Substitutions in a nanobody directed at a Sphingopyxis DUF736 protein

The target is a DUF736 domain-containing protein from Sphingopyxis, and the sequence used may represent a single domain. The binding site combines strands and loops, presenting acidic side chains alongside aromatic and aliphatic ones.

Target sequence: MIIGTLTGSASHGFSGMIETVAYQAHITLESLPDFGGEDDPDWRILVGNPANEAEIGAGWNRTLAGHPYIEIMIDDPGLPAPLYAHLTQRLPDKRKYSIRWIRGDDGE

Starting nanobody (VHH) sequence: EVQLVESGGGLVQAGESLRLSCAASGSLSDVAQSGWYRQPPGKQREGVAAIMVSGATDYAESVKGRFAISKANAKNTVYLQMNSLRPEDTAVYYCKVRDGFDDYWGQGTQVTVSS

Folding the sequences together gives this model.
Amino acid sequence: MIIGTLTGSASHGFSGMIETVAYQAHITLESLPDFGGEDDPDWRILVGNPANEAEIGAGWNRTLAGHPYIEIMIDDPGLPAPLYAHLTQRLPDKRKYSIRWIRGDDGE
Amino acid sequence: EVQLVESGGGLVQAGESLRLSCAASGSLSDVAQSGWYRQPPGKQREGVAAIMVSGATDYAESVKGRFAISKANAKNTVYLQMNSLRPEDTAVYYCKVRDGFDDYWGQGTQVTVSS
Repeated sequence: MIIGTLTGSASHGFSGMIETVAYQAHITLESLPDFGGEDDPDWRILVGNPANEAEIGAGWNRTLAGHPYIEIMIDDPGLPAPLYAHLTQRLPDKRKYSIRWIRGDDGE
Repeated sequence: EVQLVESGGGLVQAGESLRLSCAASGSLSDVAQSGWYRQPPGKQREGVAAIMVSGATDYAESVKGRFAISKANAKNTVYLQMNSLRPEDTAVYYCKVRDGFDDYWGQGTQVTVSS
């Protein structure tokens, strides 16, 4: 299920909207330094304006069958449980990425 | 694809300074991050410093206040200024660039700090 669209790149980060019936927010994915920690996230996920951004989640660079994607987790007090999704490029627009919600054990 | 060449390593005495350079074959203005890593003798490679596309920097605690990372986009070059060097800073230093989802590494340059 597609629950949003982000624009950006793996180099500069991403921003756009999550839009569900219960939740509508502009989010930003910001790249984190890679100091080689196992399972350390590659991304932090922010909501809010630049002056008062709040961290609401994290992301990890993944590959499936040679195709890169970002696994994202959002954990917010307004959610009944952490939200898991995959951020995948939607060609032909290289900057367009879809947020695909992962239900329970549906994820890899 | 980015090719990276480190330079500026050598033998120095404790308390002295060195400046490492990492020349990239392509533009660094749009890469997600550039950084320096080191491998001390008999130890695993560890992160030293990183500079993000935004210009934000981060450092390993052991080098904070002594080392400074910078990037000159006009020269496609990342620098590591290493001050107040200690014998425990002895290592092979590697440049790393993350471009998109891909990581690129240099060949390394030896830094040896004698007491």

All structures are predicted, and every binding outcome is inferred from them rather than measured. Residues are numbered sequentially along each chain, without an antibody numbering scheme, and belong to the binder unless marked as the target's.

In the starting model, the target loop from Leu32 to Phe35 is held by binder Gln33, Tyr37, Ala50, Met52 and Asp58, while Lys96 and Arg98 form salt bridges with target Asp34. CDR1 meets target Ser11 and His12, and Phe101 of CDR3 rests on a patch that includes target Pro68 and Ile70. Each variant is built on and compared with the best design so far, termed the reference, which is initially the starting nanobody.

(1) Introduced together into the binder, Gly100Leu and Phe101His give a predicted affinity that is severely compromised. In the reference CDR3, the Gly100 backbone hydrogen-bonds to target Ser11, and Phe101 lies against target Ala10, Asn61, Pro68 and Ile70. The variant cannot be placed reliably on the target. Leucine may crowd the loop, and histidine may be too polar for this patch, but the two effects are not separated. Neither substitution is kept.

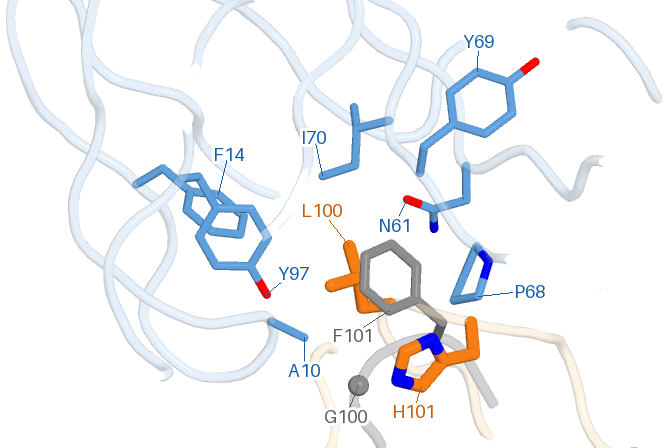
Gly100Leu and Phe101His, with old side chains in gray, new ones in orange and target residues, including Ala10, Asn61, Pro68 and Ile70, in blue. Only one of the repeated predictions is pictured each time, with dashes for its possible hydrogen bonds; only those that persist from model to model count as bonds in the text.

(2) The Phe101Val variant is assessed here, and its modelled binding is far weaker than that of the reference. No dependable binding geometry emerges. Valine remains hydrophobic but is short and branched, so it probably cannot span the surface that the phenyl ring covers between target Ala10 and Ile70. Phe101 is retained.

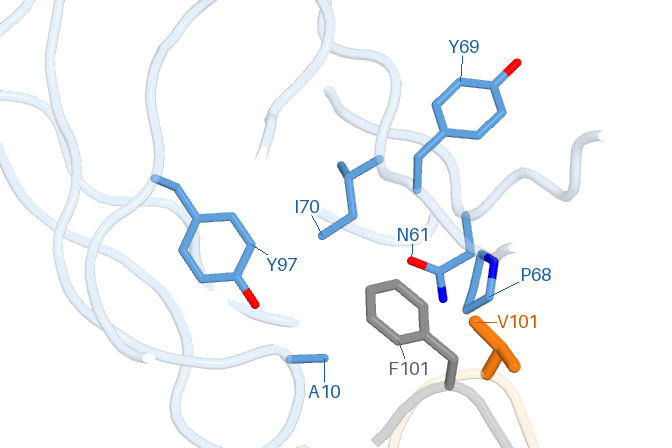
Phe101Val with target Ala10, Asn61, Pro68, Tyr69, Ile70 and Tyr97.

(3) The variant carrying Val31Thr and Arg98Lys shows greatly reduced predicted binding. Val31 in CDR1 only grazes target Ser11, whereas Arg98 in CDR3 forms salt bridges with target Asp34 and Asp42. Lysine keeps the charge but lacks the broad guanidinium group, which may be needed to reach both carboxylates. The variant's placement is uncertain, however, and a cost from Thr31 cannot be excluded. The reference is unchanged.

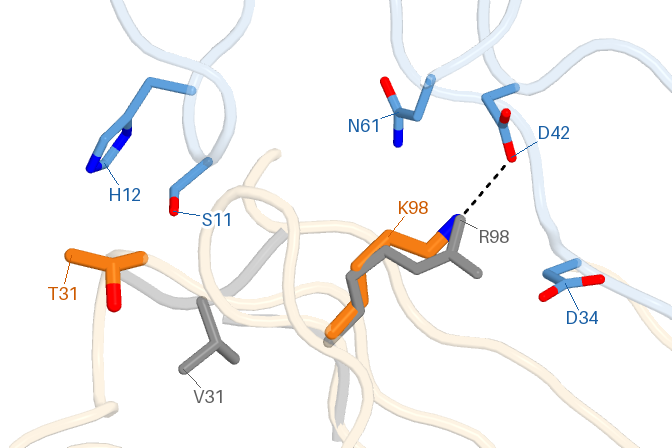
Val31Thr and Arg98Lys with target Ser11, His12, Asp34 and Asp42.

(4) Introduced into CDR3, Gly100Pro gives a computed affinity that is sharply lowered. Glycine offers a backbone hydrogen bond to target Ser11, and no trustworthy complex is obtained with proline in its place. Proline has no amide hydrogen and restricts backbone angles, either of which could disturb the loop immediately before Phe101. Gly100 stays.

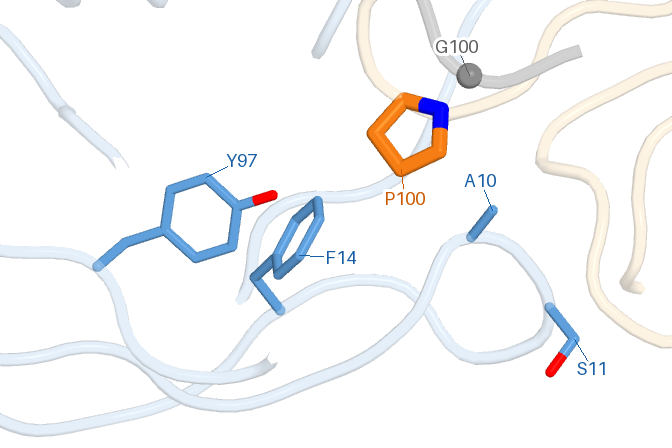
Gly100Pro with target Ala10, Ser11, Phe14 and Tyr97.

(5) For the Lys96Arg variant, binding is predicted to be much weaker than that of the reference. Lys96 in CDR3 pairs with target Asp34, and although arginine preserves the charge, the variant has no well-defined position on the target. The larger head group may fit poorly where Arg98 already engages the same aspartate. Lys96 is kept.

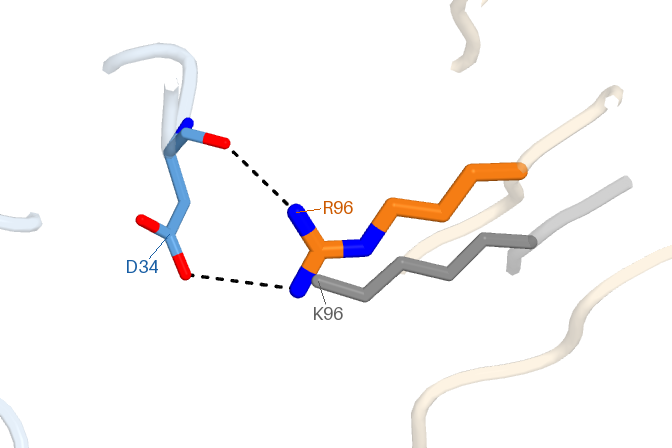
Lys96Arg with target Asp34.

(6) The Tyr59Asn variant shows improved predicted binding. This CDR2 position makes only marginal contact with target Phe35 before and after, so its own contacts do not explain the gain. Elsewhere, Gly47 acquires a main-chain hydrogen bond with the backbone of target Phe35, while packing is lost between Ala50 and target Phe35 and between Asp58 and target Pro33. The benefit may come from a small reseating of the target loop. This variant becomes the reference.

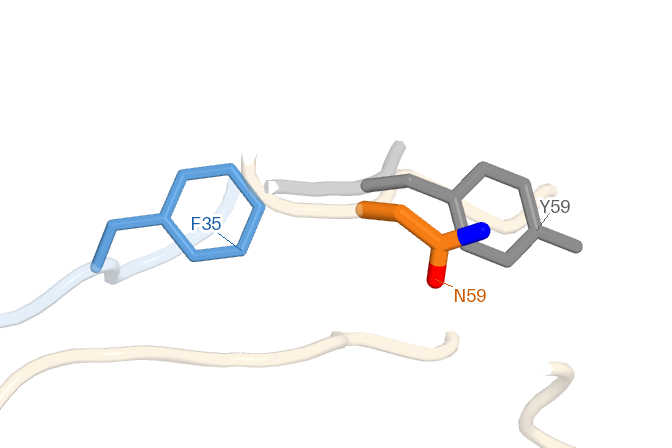
Tyr59Asn with target Phe35.

(7) Placed in CDR1, Val31His gives an expected affinity that is heavily compromised. Valine merely brushes target Ser11, and the variant yields no reliable complex, so the contacts offer little explanation. One possibility is that valine supports the shape of CDR1 in a way that a larger, more polar ring cannot. The substitution is dropped.

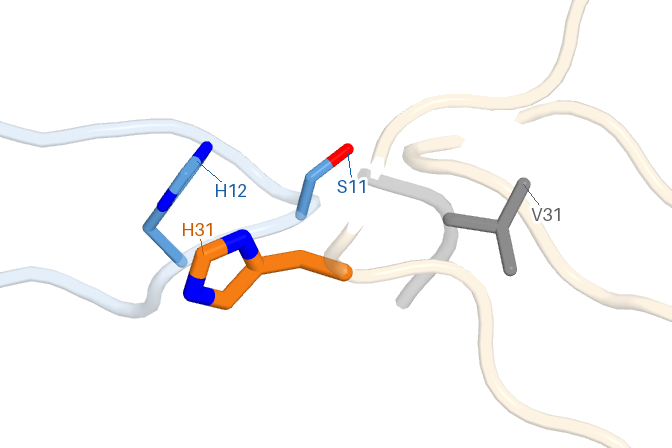
Val31His with target Ser11 and His12.

(8) The variant assessed here combines Gly100Glu and Phe101Tyr, and its computed binding is far weaker than that of the reference. Gly100 in the current reference lightly touches target Ala10 and Ser11, and Phe101 keeps its original packing. The new contacts cannot be assigned with confidence. Glutamate adds bulk and charge where there is no side chain, and tyrosine brings a hydroxyl to a largely nonpolar patch. Either could be responsible, and neither is adopted.

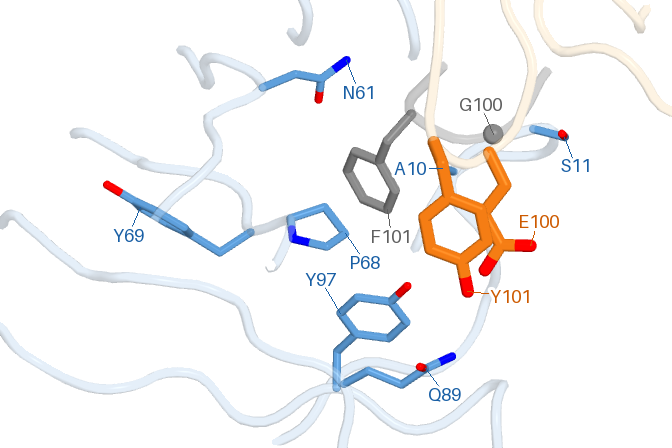
Gly100Glu and Phe101Tyr, superimposed on the reference pose, with target residues including Ala10, Ser11, Asn61 and Pro68.

(9) The variant with Ala32Leu and Phe101Leu shows strongly reduced binding in the prediction. Ala32 in CDR1 sits against target Ser11 in the reference, but the variant's bound arrangement is unresolved. Leucine could be too bulky at position 32, or a poor replacement for the flat ring that lies on target Pro68 and Ile70. The latter would agree with variant 2. Both original residues remain.

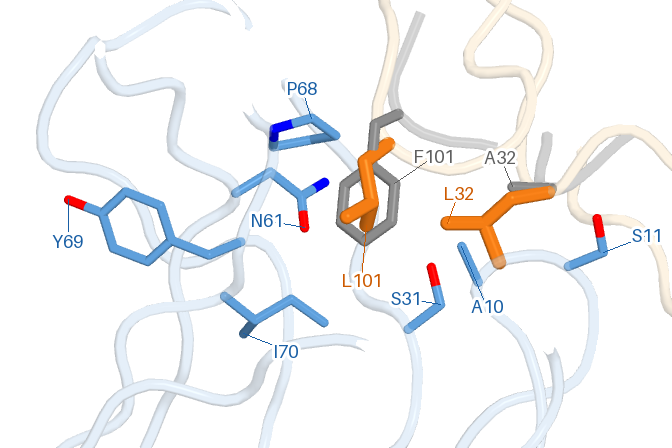
Ala32Leu and Phe101Leu with target residues including Ala10, Ser11, Ser31, Pro68 and Ile70.

(10) Introduced into CDR2, Asp58Met gives a predicted affinity that is compromised. Aspartate contacts target Phe35, whereas methionine lies against target Pro33. Ala50 regains its packing with target Phe35, but the Gly47 backbone hydrogen bond to that residue disappears, a loss that may outweigh the new nonpolar contacts. Methionine is not carried forward.

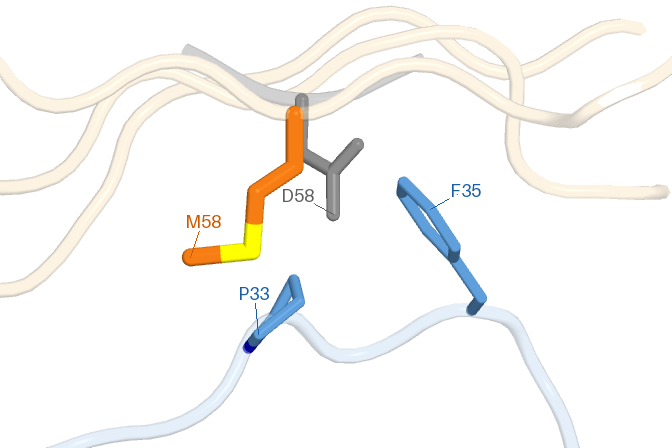
Asp58Met with target Pro33 and Phe35.

(11) With Asp30Tyr and Phe101Tyr together, modelled binding is much weaker than that of the reference. Asp30 in CDR1 hydrogen-bonds to target His12 and, through its backbone, to target Ser11. No credible pose is found for the variant. A bulky ring at position 30 could disrupt these polar contacts, although Tyr101, shared with variant 8, may itself be unsuitable beside target Pro68 and Ile70. The reference stands.

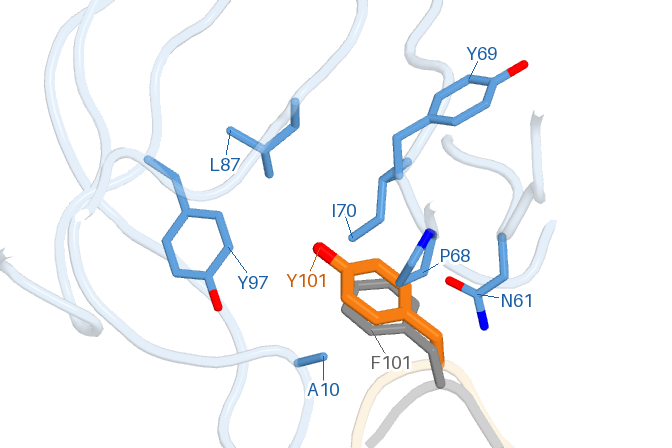
Phe101Tyr with target residues including Ala10, Asn61, Pro68 and Ile70.

(12) The variant bearing Ala32Leu and Asp58Phe shows greatly reduced computed binding. Both new side chains extend their contacts: Leu32 reaches target Ala10, Ser31 and Trp43 as well as Ser11, and Phe58 covers target Pro33 as well as Phe35. However, Asp30 loses its hydrogen bonds to target Ser11 and His12, and Val53 no longer rests on target His12. Leucine, being near Asp30, may wedge this region apart, though its effect is not isolated. The added packing apparently does not repay these losses, and the pair is discarded.

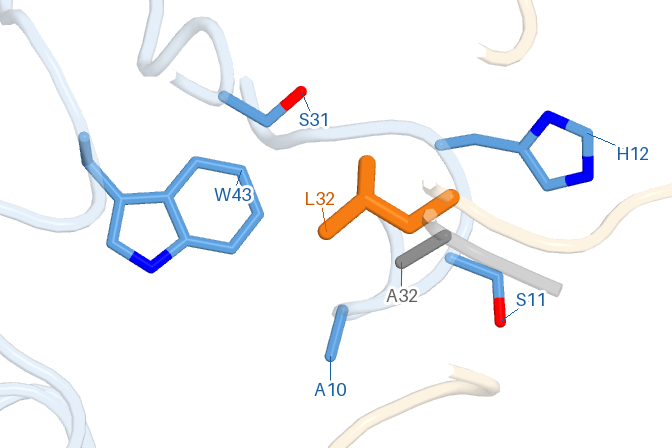
Ala32Leu with target Ala10, Ser11, His12, Ser31 and Trp43.

(13) Introduced jointly, Asp30Leu and Ala50Phe give an expected affinity that is severely lowered. The resulting complex is too uncertain to interpret. Leucine cannot reproduce the side-chain hydrogen bond from Asp30 to target His12. Ala50 in CDR2 only skims target Pro33 and Phe35, yet the space there may be too small for a phenyl ring. Either change could account for the result, and neither is kept.

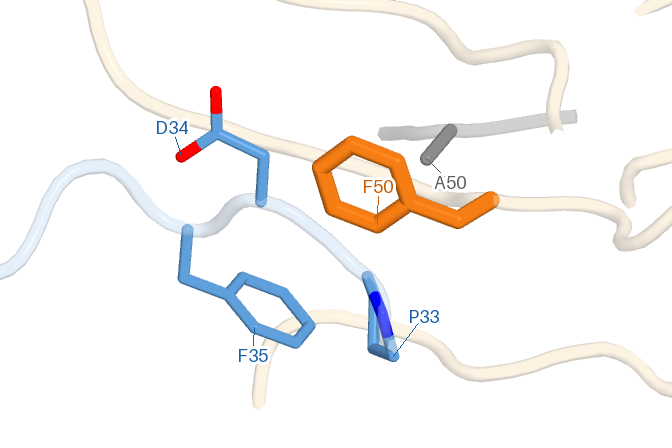
Ala50Phe with target Pro33, Asp34 and Phe35.

(14) The Asp58Glu variant is assessed here, and its predicted binding is on par with that of the reference. The longer side chain keeps the charge and the contact with target Phe35 while also reaching target Pro33, and Asp30 gains packing against target His12. These additions bring no evident benefit, so the reference is unchanged.

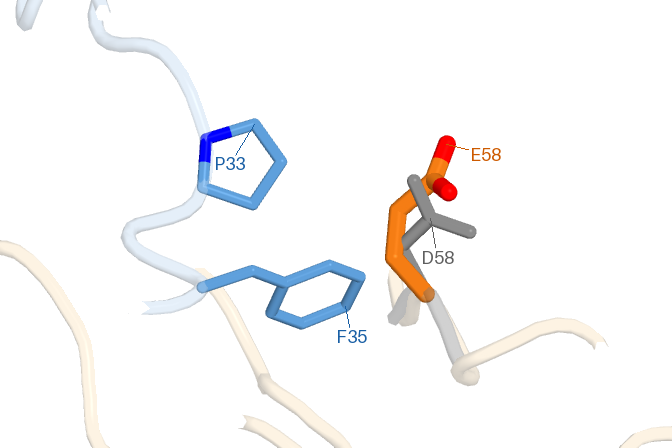
Asp58Glu with target Pro33 and Phe35.

(15) The Asp58Tyr variant shows improved modelled binding. Position 58 exchanges its contact with target Phe35 for one with target Pro33. Methionine makes the same exchange in variant 10, but tyrosine does so without costing the Gly47 hydrogen bond. Aromatic rings also tend to stack well on proline, which may contribute. Tyr58 joins Asn59 in the reference.

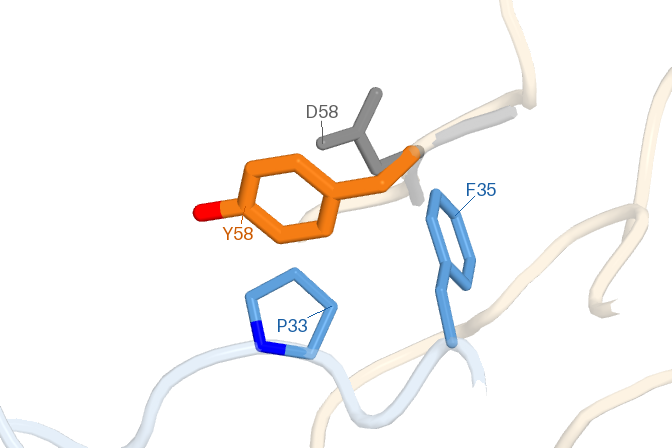
Asp58Tyr with target Pro33 and Phe35.

(16) Introduced together, Ala32Asn and Asp103Leu give a predicted affinity that is improved. Asn32 keeps alanine's packing against target Ser11 and adds hydrogen bonds to target Ser31 and the backbone of target Ala10 and Ser11. Unlike in variant 12, the Asp30 hydrogen bonds survive. In CDR3, Leu103 makes little contact with target Asp34 but removes a negative charge from beside it. Ala50 and Tyr58 gain packing with target Phe35, while Tyr37 loses a hydrogen bond to target Asp34 but still bonds to its backbone. Better polar pairing and relief of repulsion are both plausible causes, and both substitutions enter the reference.

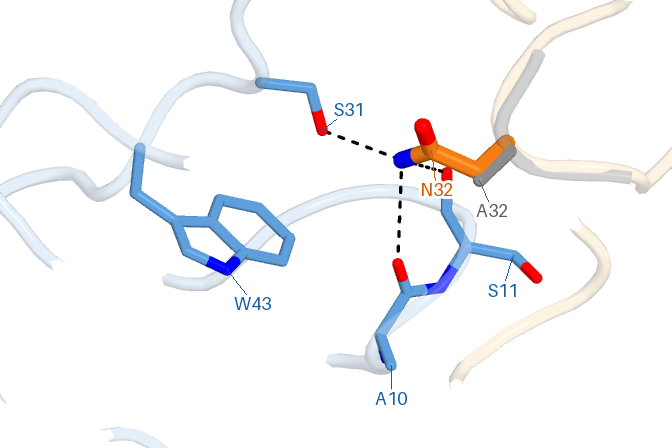
Ala32Asn with target Ala10, Ser11, Ser31 and Trp43.

(17) For the Met52Arg variant, computed binding is far weaker than that of the reference. Met52 in CDR2 lies against target Ser31 and Pro33, and with arginine the binder has no convincing placement. A flexible nonpolar side chain probably suits this surface better than a charged one that would have to shed water. Met52 is retained.

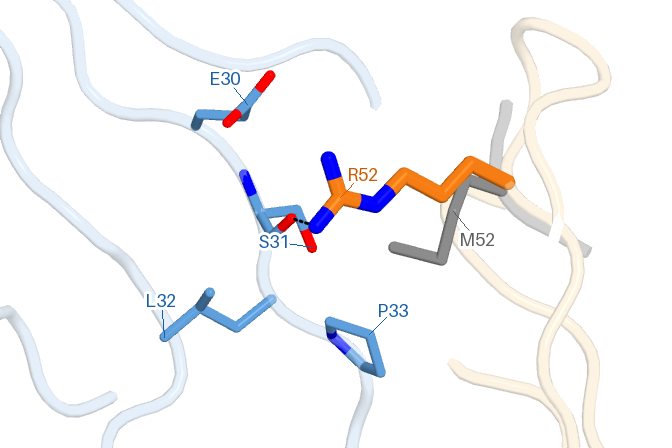
Met52Arg with target Glu30, Ser31, Leu32 and Pro33.

(18) The Tyr58Leu variant shows greatly reduced predicted binding. Tyr58 now spans target Pro33 and Phe35, whereas the contacts of leucine cannot be established reliably. Together with variant 10, this suggests that hydrophobicity alone is insufficient here, and that tyrosine's flat ring, its polar tip or both matter. Tyr58 stays.

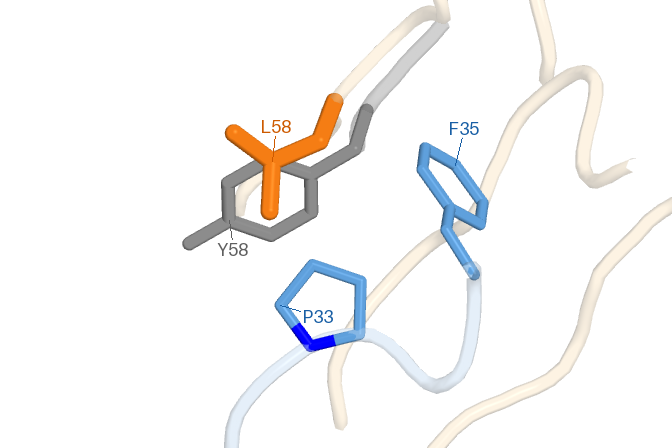
Tyr58Leu with target Pro33 and Phe35.

The best design overall is variant 16, which carries Ala32Asn, Asp58Tyr, Tyr59Asn and Asp103Leu. It is predicted to bind far better than the starting nanobody, and its interface is modelled with confidence.

Final sequence: EVQLVESGGGLVQAGESLRLSCAASGSLSDVNQSGWYRQPPGKQREGVAAIMVSGATYNAESVKGRFAISKANAKNTVYLQMNSLRPEDTAVYYCKVRDGFDLYWGQGTQVTVSS

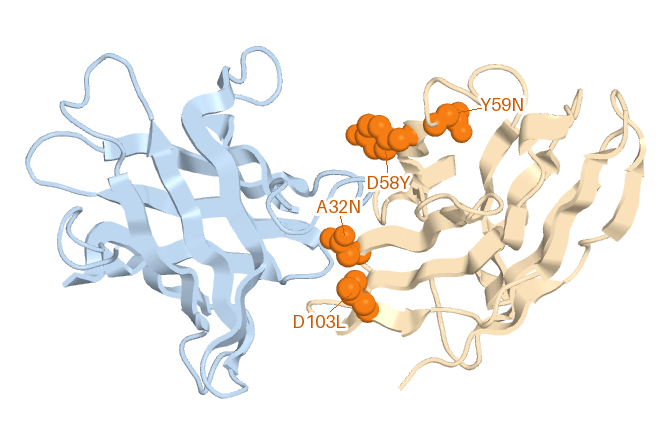
The whole final complex, with the target in pale blue, the binder in pale orange and side chains that differ from the start as orange spheres.

Around target Asp34, the predictions favor salt bridges from Lys96 and Arg98, with Gln33 and Tyr37 hydrogen-bonding to the target backbone. Around target Pro33 and Phe35, they favor a small Ala50, a nonpolar Met52 and an aromatic Tyr58, with Asn59 apparently helping indirectly. The target segment from Ala10 to His12 is best met by hydrogen bonds from Asp30, Asn32 and the Gly100 backbone, supported by packing from Val53, while target Pro68 and Ile70 call for the phenyl ring of Phe101. The polar Asn32 and the uncharged Leu103 are supported only as a pair.

The predictions disfavor histidine at binder position 31, arginine at 52 or 96, methionine or leucine at 58, proline at 100 and valine at 101. Paired substitutions also caution, less directly, against bulky hydrophobic residues at 30, 32 and 50 and against other replacements at 98, 100 and 101. Overall, they favor preserving the CDR3 contacts and adding interactions only where the existing hydrogen bonds to target Ser11 and His12 remain intact.